Mutating a nanobody against a Streptomyces glyoxalase

The target was a glyoxalase from Streptomyces: MTILKTYARLWTEDLDRALPLLEQLTGAQVDLRLTFHAVELAALGDFLVIAGPADERAKYAHASATVVVDDLDDLRTTLTAAGATVTTPTTAGPTGRFLYARHLDGAEIEYVEWTPELRRRLLGR

The starting binder was a nanobody of 114 residues: QVQLVESGGGLVQVGGSLRLSCVVSGSSFGLFFVGWYRQAPGKRREMVADIYASGYIEYAGSVKGRFTISRDNAKKTSYLQMNNVKPEDTGVYYCRLDFPKRYWGQGTQVTVSS

Structure prediction before any mutation:
């Protein structure tokens, strides 16, 4: 399996207030924006901005990053062999499939496998 | 320029059915993230249904089992099939597209009469 993209997570109350500085700093534009449950998500450069009411965005604060891979099942096998704990099992989500895993060192990461069509659109491959 | 045009609204009797359509023009992208929202007089706009890139679908609890969202990427059209409508379904229904940017339609009125 290959890591295709890594996003640092940021949390905010208001997505439109947070985006202008990030656009200036990265020189990038938002290339993925969606609503999921009670939060809005925007991908910009290497950032994933999670916006919403404090109690809603707090549900996502346990994980420091979102990592997109080409093979989520192979990733899970590698993680568990290394002693990581799957804290959220493979689940259908808005962009494809995802899981959460806590590494032995305590870091928790969302791992995502995009649908083939979305992957091609965002990455060209 | 991307534009969203809703149609199919109107007057419908309690227990009846109505089908809304949202045609997207000016986009070379598929309808990866498309949804329907509604706003009743004096209330906030609320989510009715969302369909995501993966085909995952989310419904508001108040419409589950009565409404069905679908999309036809070849026609760039989203549909909201409203069955067994209730008076509380009255409102302006908006189509929303979230990819690559957020776009809203102008809305179509649905009025449920007894």

The site had three parts: the target's strand and adjoining residues from Val30 to Glu40, its loop from Ala92 to Gly96, and a helical patch carrying Glu117, Leu118, Arg121 and Leu122. The nanobody set Phe33 of CDR1 and Phe99 of CDR3 against leucines from the strand and helix. Its CDR2 met the target loop and His37, while polar CDR3 residues faced target Thr35 and Glu40.

The structures and binding effects described here, however believable, were all computed and never measured. Numbering is sequential along each chain and follows no antibody scheme. Each mutant was made from, and compared with, the best design up to that point, called the working design.

(1) The nanobody mutations p.Phe32Tyr, p.Phe33Met and p.Ser54Tyr gave a far poorer predicted binder. Phe32 had rested on target Glu117 and Arg121, Phe33 on the target's leucines, and Ser54 had hydrogen bonded to the backbone of target Gly93 and Pro94. The mutant could not be placed reliably. Tyrosine may have been too bulky so close to that loop, though any of the mutations could have contributed.

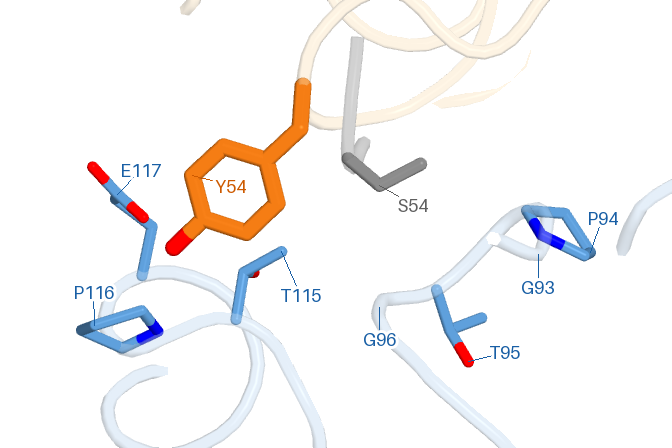
The p.Ser54Tyr mutation, with the old side chain in gray and the new in orange, beside target residues in blue, including Gly93, Pro94 and Gly96. The close-ups each come from a single predicted structure, whose polar contacts are dashed; a bond that most other predictions lack is treated as absent in the text.

(2) With p.Asp98Gln and p.Pro100Gln in CDR3, predicted affinity was essentially unchanged. Gln98 kept the hydrogen bond to the backbone of target Thr35 and also reached its side chain and target Leu34. Gln100 settled against target Asp31, which proline had only grazed. Backbone bonds from the binder's Ala53 and Ser54 to target Pro94 disappeared, perhaps offsetting the gains, and the starting design was kept.

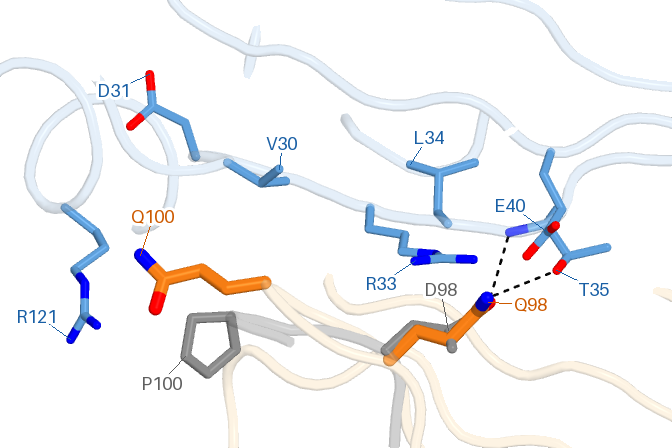
The p.Asp98Gln and p.Pro100Gln mutations beside target Asp31, Arg33, Leu34 and Thr35.

(3) Combining p.Tyr52Phe with p.Phe99Asp was computed to be unfavorable. Phe99 had nestled among target Leu32, Leu118, Arg121 and Leu122, whereas aspartate offered only a salt bridge to Arg121. In CDR2, Phe52 held on to target Pro94 but lost Phe36. An ion pair was probably poor compensation for uncovering a hydrophobic patch.

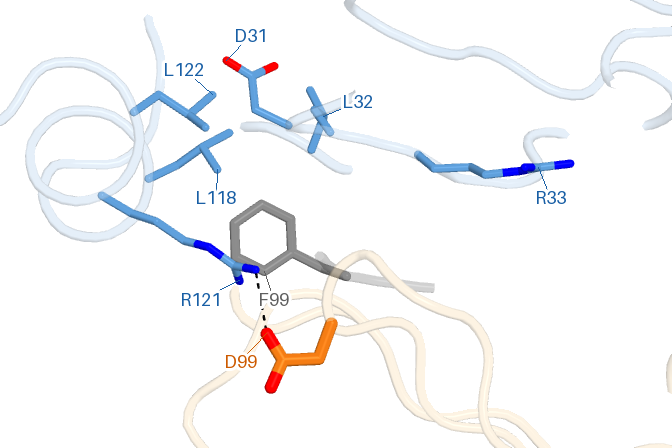
The p.Phe99Asp mutation among target Leu32, Leu118, Arg121 and Leu122.

(4) The CDR2 pair p.Tyr52Ile and p.Glu58Asp made predicted affinity much lower. Tyr52 had touched target Phe36 and Pro94, and Glu58 had hydrogen bonded to target His37. Aspartate is one carbon shorter and might have fallen short of the histidine, but there was no dependable structure in which to check.

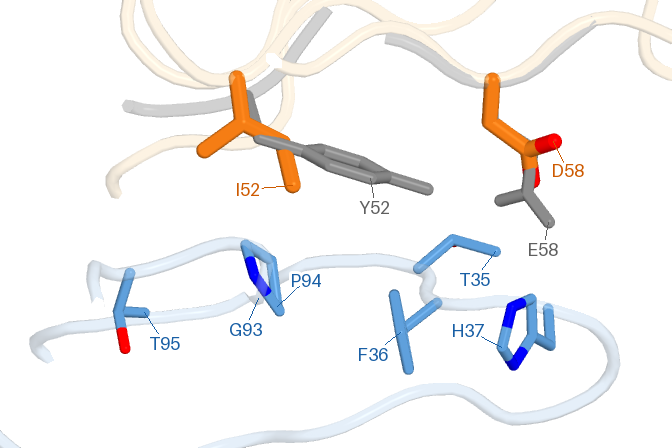
The p.Tyr52Ile and p.Glu58Asp mutations, laid onto the earlier design's pose, near target Phe36, His37 and Pro94.

(5) A mutant carrying p.Ser54Leu and p.Phe99Lys was a much poorer predicted binder, and its position on the target was uncertain. Leucine put bulk where serine had bonded to the target loop, while lysine put a charge where phenylalanine had covered target leucines next to Arg121. Either was a plausible source of trouble.

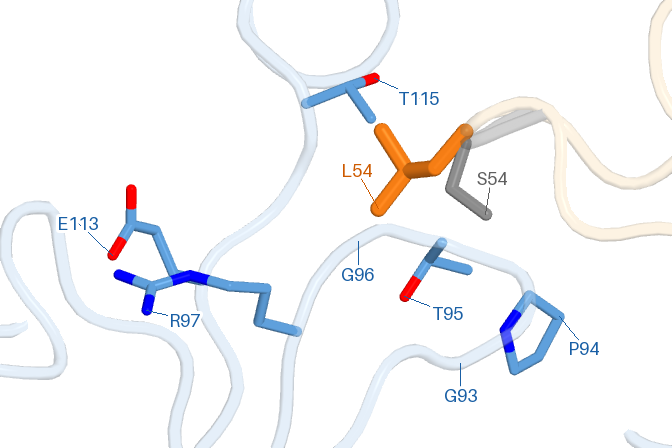
The p.Ser54Leu mutation, overlaid on the earlier design's pose, beside target Gly93, Pro94, Thr95 and Gly96.

(6) Together, p.Gly30Pro, p.Ala53Gly and p.Glu58Asn were computed to be strongly unfavorable. Gly30 had made no lasting contact, Ala53 had shared a backbone hydrogen bond with target Pro94, and Glu58 had bonded to target His37. No convincing complex emerged. Proline restricts a backbone and glycine loosens it, so altered CDR shapes were one possible cause.

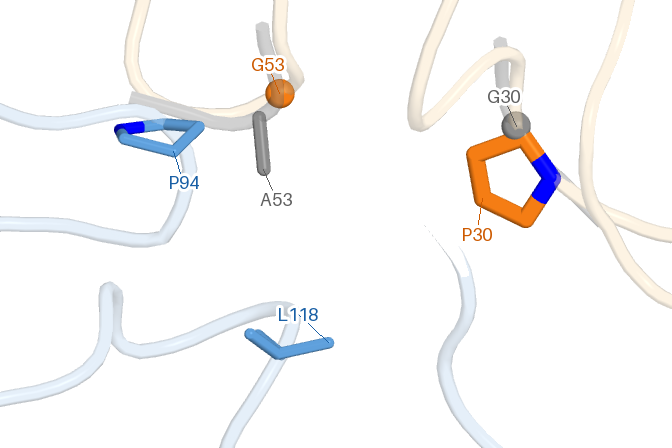
The p.Ala53Gly and p.Gly30Pro mutations with target Pro94 and Leu118.

(7) With p.Asp98Glu and p.Pro100Ala in CDR3, predicted affinity was higher. Aspartate had bonded only to the backbone of target Thr35. The longer glutamate also bonded to its side chain and lay against target Arg33 and Leu34, despite the like charge of target Glu40 nearby. Ala100 met target Asp31, and the binder's Phe99 gained a backbone hydrogen bond to target Arg33. This closer fit along the strand apparently outweighed losses elsewhere, including Tyr52's contact with target Phe36. The mutant became the working design.

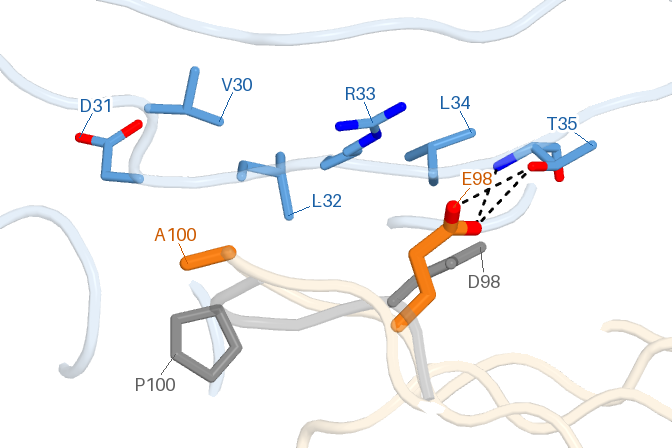
The p.Asp98Glu and p.Pro100Ala mutations along target residues Val30 to Thr35.

(8) Adding p.Arg96Met, p.Ala100Lys and p.Arg102Lys was computed to be about neutral. Met96 gave up arginine's hydrogen bond to target Thr35, but Lys100 still touched target Asp31, and Lys102 preserved both the bond to target Thr35 and the salt bridge to Glu40. Lysine thus seemed an adequate substitute at position 102. None of these mutations was carried forward.

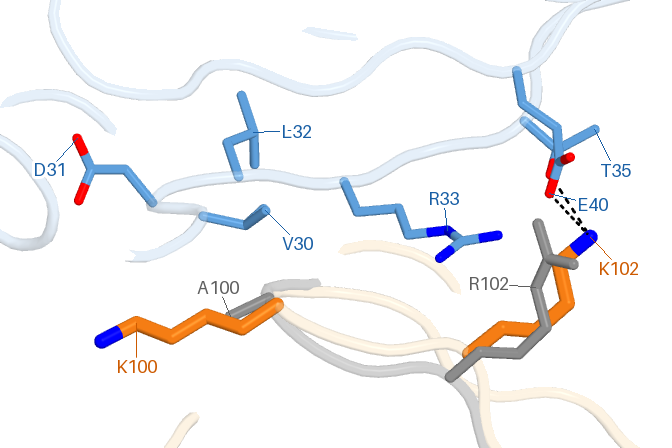
The p.Arg102Lys and p.Ala100Lys mutations near target Asp31, Thr35 and Glu40.

(9) Pairing p.Phe33Ile with p.Ser54Leu produced a far poorer predicted binder. Phe33 had covered target Leu32 and Leu34, and Ser54 had bonded to the backbone of target Gly93 and Pro94. The new contacts could not be established. Isoleucine is hydrophobic but lacks the ring's reach, and leucine has no hydroxyl, so both patches may have suffered.

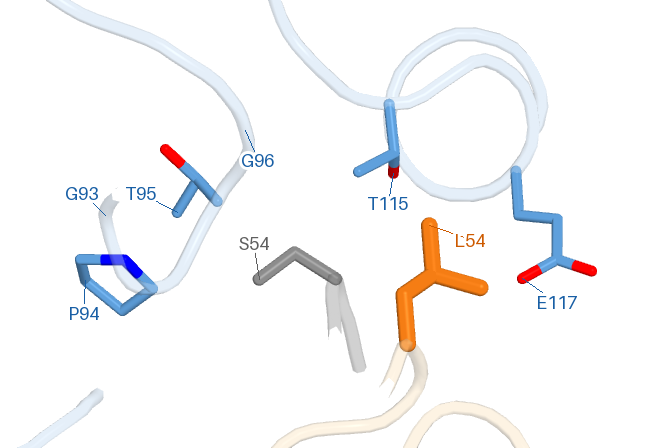
The p.Ser54Leu mutation beside target residues Gly93 to Gly96 and Thr115.

(10) The mutations p.Asp50Gly and p.Phe99Tyr were computed to be very unfavorable. Asp50 had only brushed target Thr35, and glycine made no stable contact. Tyr99 kept the backbone bond to target Arg33 and added a hydrogen bond to Arg121, but lost Leu118. The binder's Glu98 also stopped packing against target Arg33. These modest shifts did not fully explain so large a drop. The hydroxyl may have suited the leucine patch badly, or glycine may have loosened CDR2.

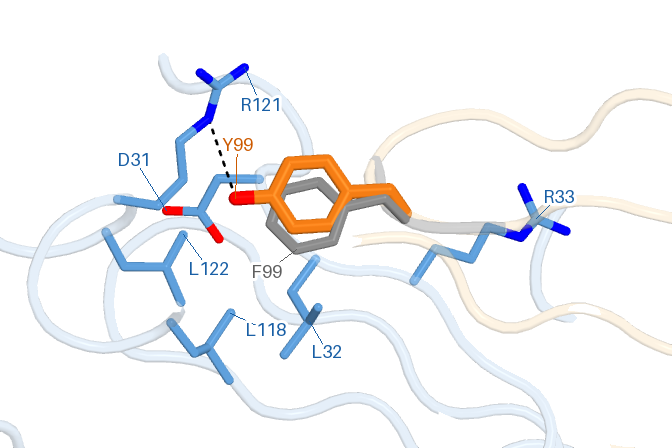
The p.Phe99Tyr mutation among target Leu32, Arg33, Leu118 and Arg121.

(11) After p.Tyr52Glu, p.Phe99Ala and p.Ala100Tyr, predicted affinity was far lower, with no trustworthy binding geometry. Alanine removed the ring that had spanned target Leu32 and Leu118, glutamate replaced an aromatic contact with target Pro94, and tyrosine added bulk where Ala100 had met target Asp31. Lost hydrophobic packing was a likely contributor.

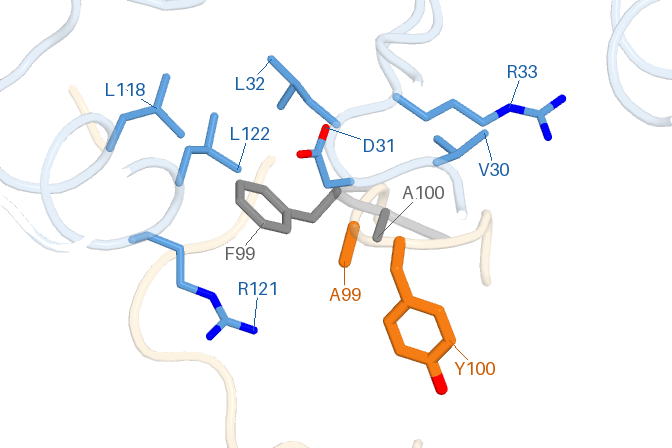
The p.Phe99Ala and p.Ala100Tyr mutations, laid onto the earlier design's pose, with target Asp31, Leu32, Leu118 and Arg121.

(12) The trio p.Tyr52Ile, p.Tyr56Leu and p.Arg96Phe yielded a much poorer predicted binder. Tyr52 and Arg96 had both hydrogen bonded to target Thr35, and Tyr56 had lain across target Phe36, Ala92 and Gly93. None of the new side chains could form such bonds, although the modelled complex was too uncertain to show what mattered.

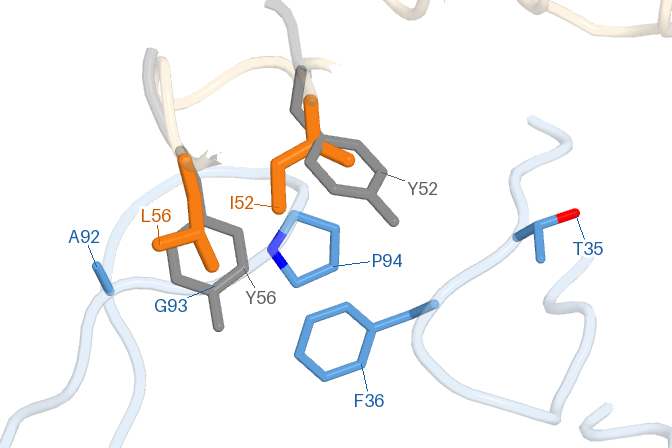
The p.Tyr52Ile and p.Tyr56Leu mutations near target Thr35, Phe36, Gly93 and Pro94.

(13) Introducing p.Leu31Asp and p.Arg96Gln lowered predicted affinity. The binder's Leu31 had leaned on target Glu117 and Arg121. Aspartate formed a salt bridge with the arginine but lost the glutamate, whose charge it shared. Gln96 made no bond to target Thr35, and the binder's Glu98 lost its bond to that threonine's side chain. As in mutant 3, a new salt bridge to target Arg121 did not appear to repay the losses.

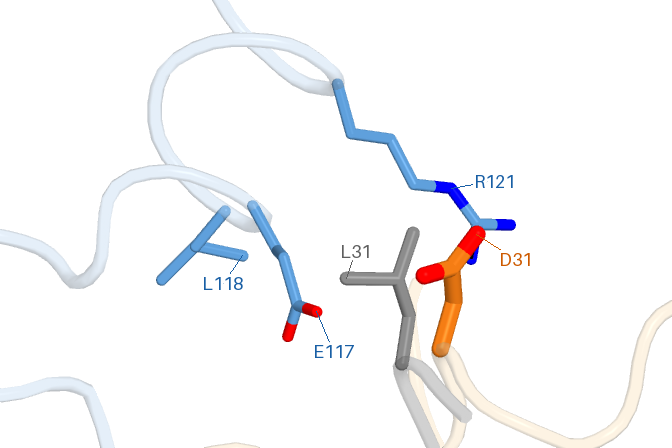
The p.Leu31Asp mutation facing target Glu117, Leu118 and Arg121.

(14) In CDR2, p.Ser54Phe and p.Glu58Lys were computed to be highly unfavorable. Phe54 touched target Thr115 in place of serine's hydrogen bonds to the loop backbone. Lys58 still bonded to the side chain of target His37, but no longer to its backbone. Both mutations therefore cost bonds to the target's main chain, which may account for the decline.

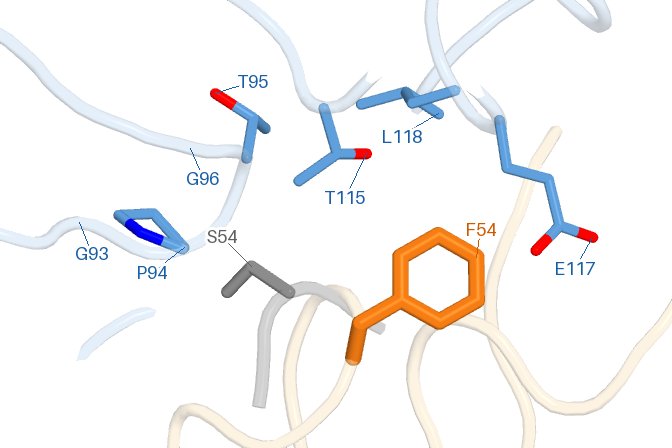
The p.Ser54Phe mutation with target Gly93, Pro94, Thr95 and Thr115.

(15) The mutant with p.Phe33Ile and p.Ser54Tyr had much lower predicted affinity and no well-defined placement. It removed the ring from target Leu32 and Leu34 while enlarging the residue beside target Gly93 and Pro94. Like mutants 1 and 9, it changed both binder positions at once, so their effects could not be separated.

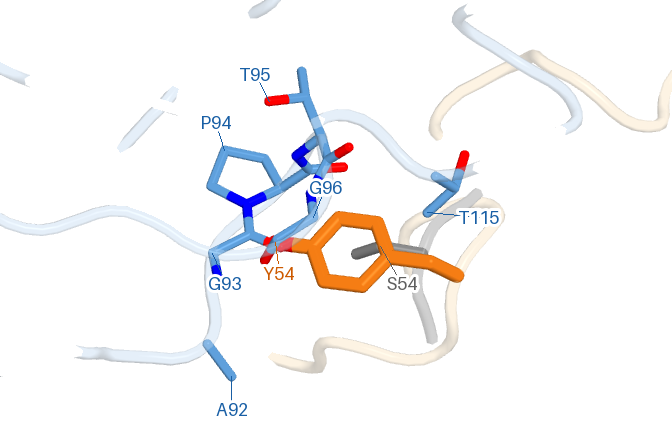
The p.Ser54Tyr mutation, overlaid on the earlier design's pose, beside target residues Ala92 to Gly96.

(16) The trio p.Gly30Ser, p.Tyr52Ala and p.Ala53Asn yielded a better predicted binder. Ser30 hydrogen bonded to target Glu117, where glycine had made no regular contact. Ala52 lost tyrosine's bond to target Thr35 but stayed against Pro94, and Asn53 only skimmed the surface. The binder's Phe33 and Tyr56 both gained contact with target Pro94, possibly using room left by the tyrosine, and its Glu98 formed a salt bridge with target Arg33. No single mutation could be credited, and all three entered the working design.

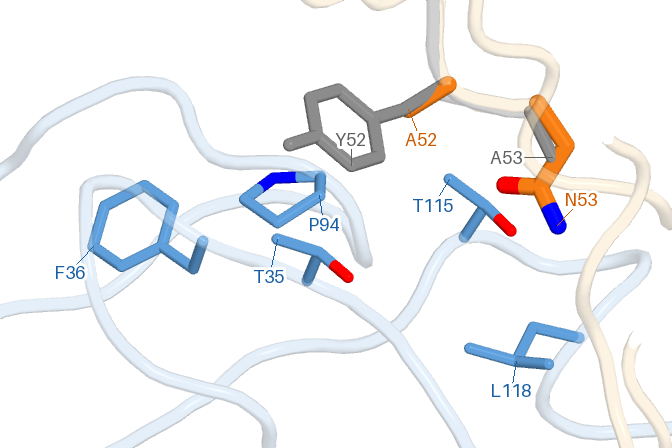
The p.Tyr52Ala and p.Ala53Asn mutations near target Thr35, Pro94, Thr115 and Leu118.

(17) Making p.Phe33Pro and p.Tyr56Val was computed to be severely unfavorable. Phe33 had been covering target Leu32, Leu34, Pro94 and Thr95, while Tyr56 had stretched from target Phe36 to the same loop. The mutant could not be positioned with any certainty. Its two short side chains presumably could not bridge strand and loop as the rings had.

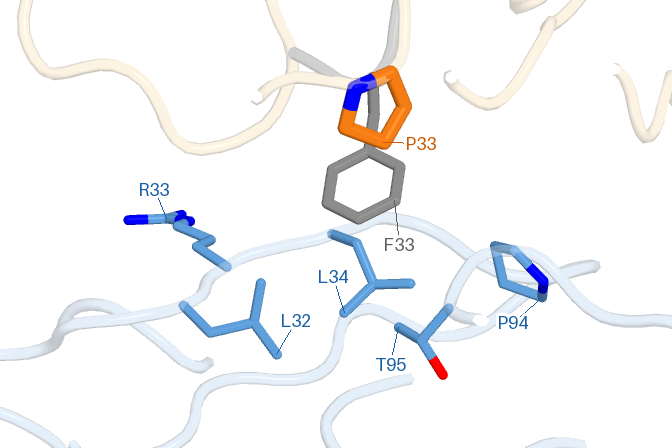
The p.Phe33Pro mutation, laid onto the earlier design's pose, with target Leu32, Leu34, Pro94 and Thr95.

(18) With p.Tyr56Leu, p.Glu58Gln and p.Glu98Ser, predicted affinity was lower. Leu56 kept most of tyrosine's contacts but lost target Ala92. Gln58 bonded to the backbone of target Thr35 and His37 while letting go of the histidine side chain. Ser98 bonded only to the backbone of target Arg33, giving up glutamate's salt bridge, packing and bonds to Thr35. New contacts from the binder's Asn53 and Ser54 to target Thr115 and Pro94, respectively, seemed insufficient to compensate.

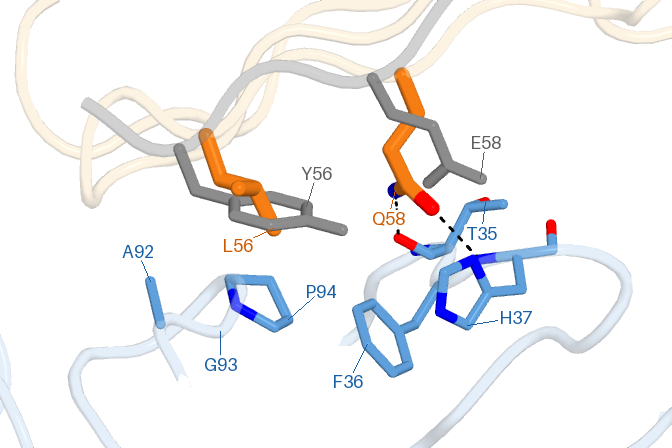
The p.Tyr56Leu and p.Glu58Gln mutations beside target Phe36, His37, Ala92 and Pro94.

The best design overall was mutant 16, which carried p.Gly30Ser, p.Tyr52Ala, p.Ala53Asn, p.Asp98Glu and p.Pro100Ala. It was a far better predicted binder than the start, and its interface was modelled with confidence.

Its sequence was: QVQLVESGGGLVQVGGSLRLSCVVSGSSFSLFFVGWYRQAPGKRREMVADIANSGYIEYAGSVKGRFTISRDNAKKTSYLQMNNVKPEDTGVYYCRLEFAKRYWGQGTQVTVSS

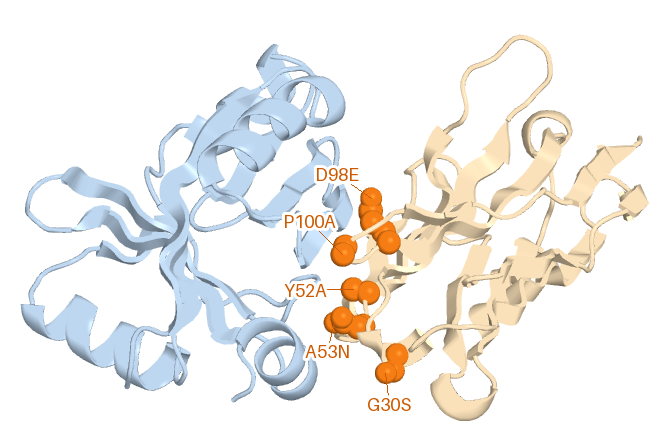
The whole final complex, with the target in pale blue, the binder in pale orange and the side chains that differ from the start as orange spheres.

Every mutant combined mutations, so preferences at individual positions remain inferences. The predictions favored a binder with aromatic rings joining the parts of the site: Phe99 between the target's strand and helix leucines, and Phe33 and Tyr56 between its strand and the Pro94 loop. Beside that loop they favored a small hydrogen bonding residue, Ser54. Binder position 52 needed no ring, since alanine served in the best design.

Along the target strand, the predictions favored polar side chains with enough reach: Glu98 for target Arg33 and Thr35, Glu58 for target His37, and a positive residue at 102 for target Glu40. Alanine fitted at binder position 100, with lysine apparently tolerated, and the hydrogen bond from Arg96 looked dispensable in one combination. At the target helix, the best design offered Ser30 for hydrogen bonding and Leu31 for packing.

The predictions went against every combination that enlarged the binder's Ser54 or replaced its Phe33, Tyr56, Glu58 or Phe99. They also disfavored each mutant that traded hydrophobic packing for a salt bridge or hydrogen bond to target Arg121.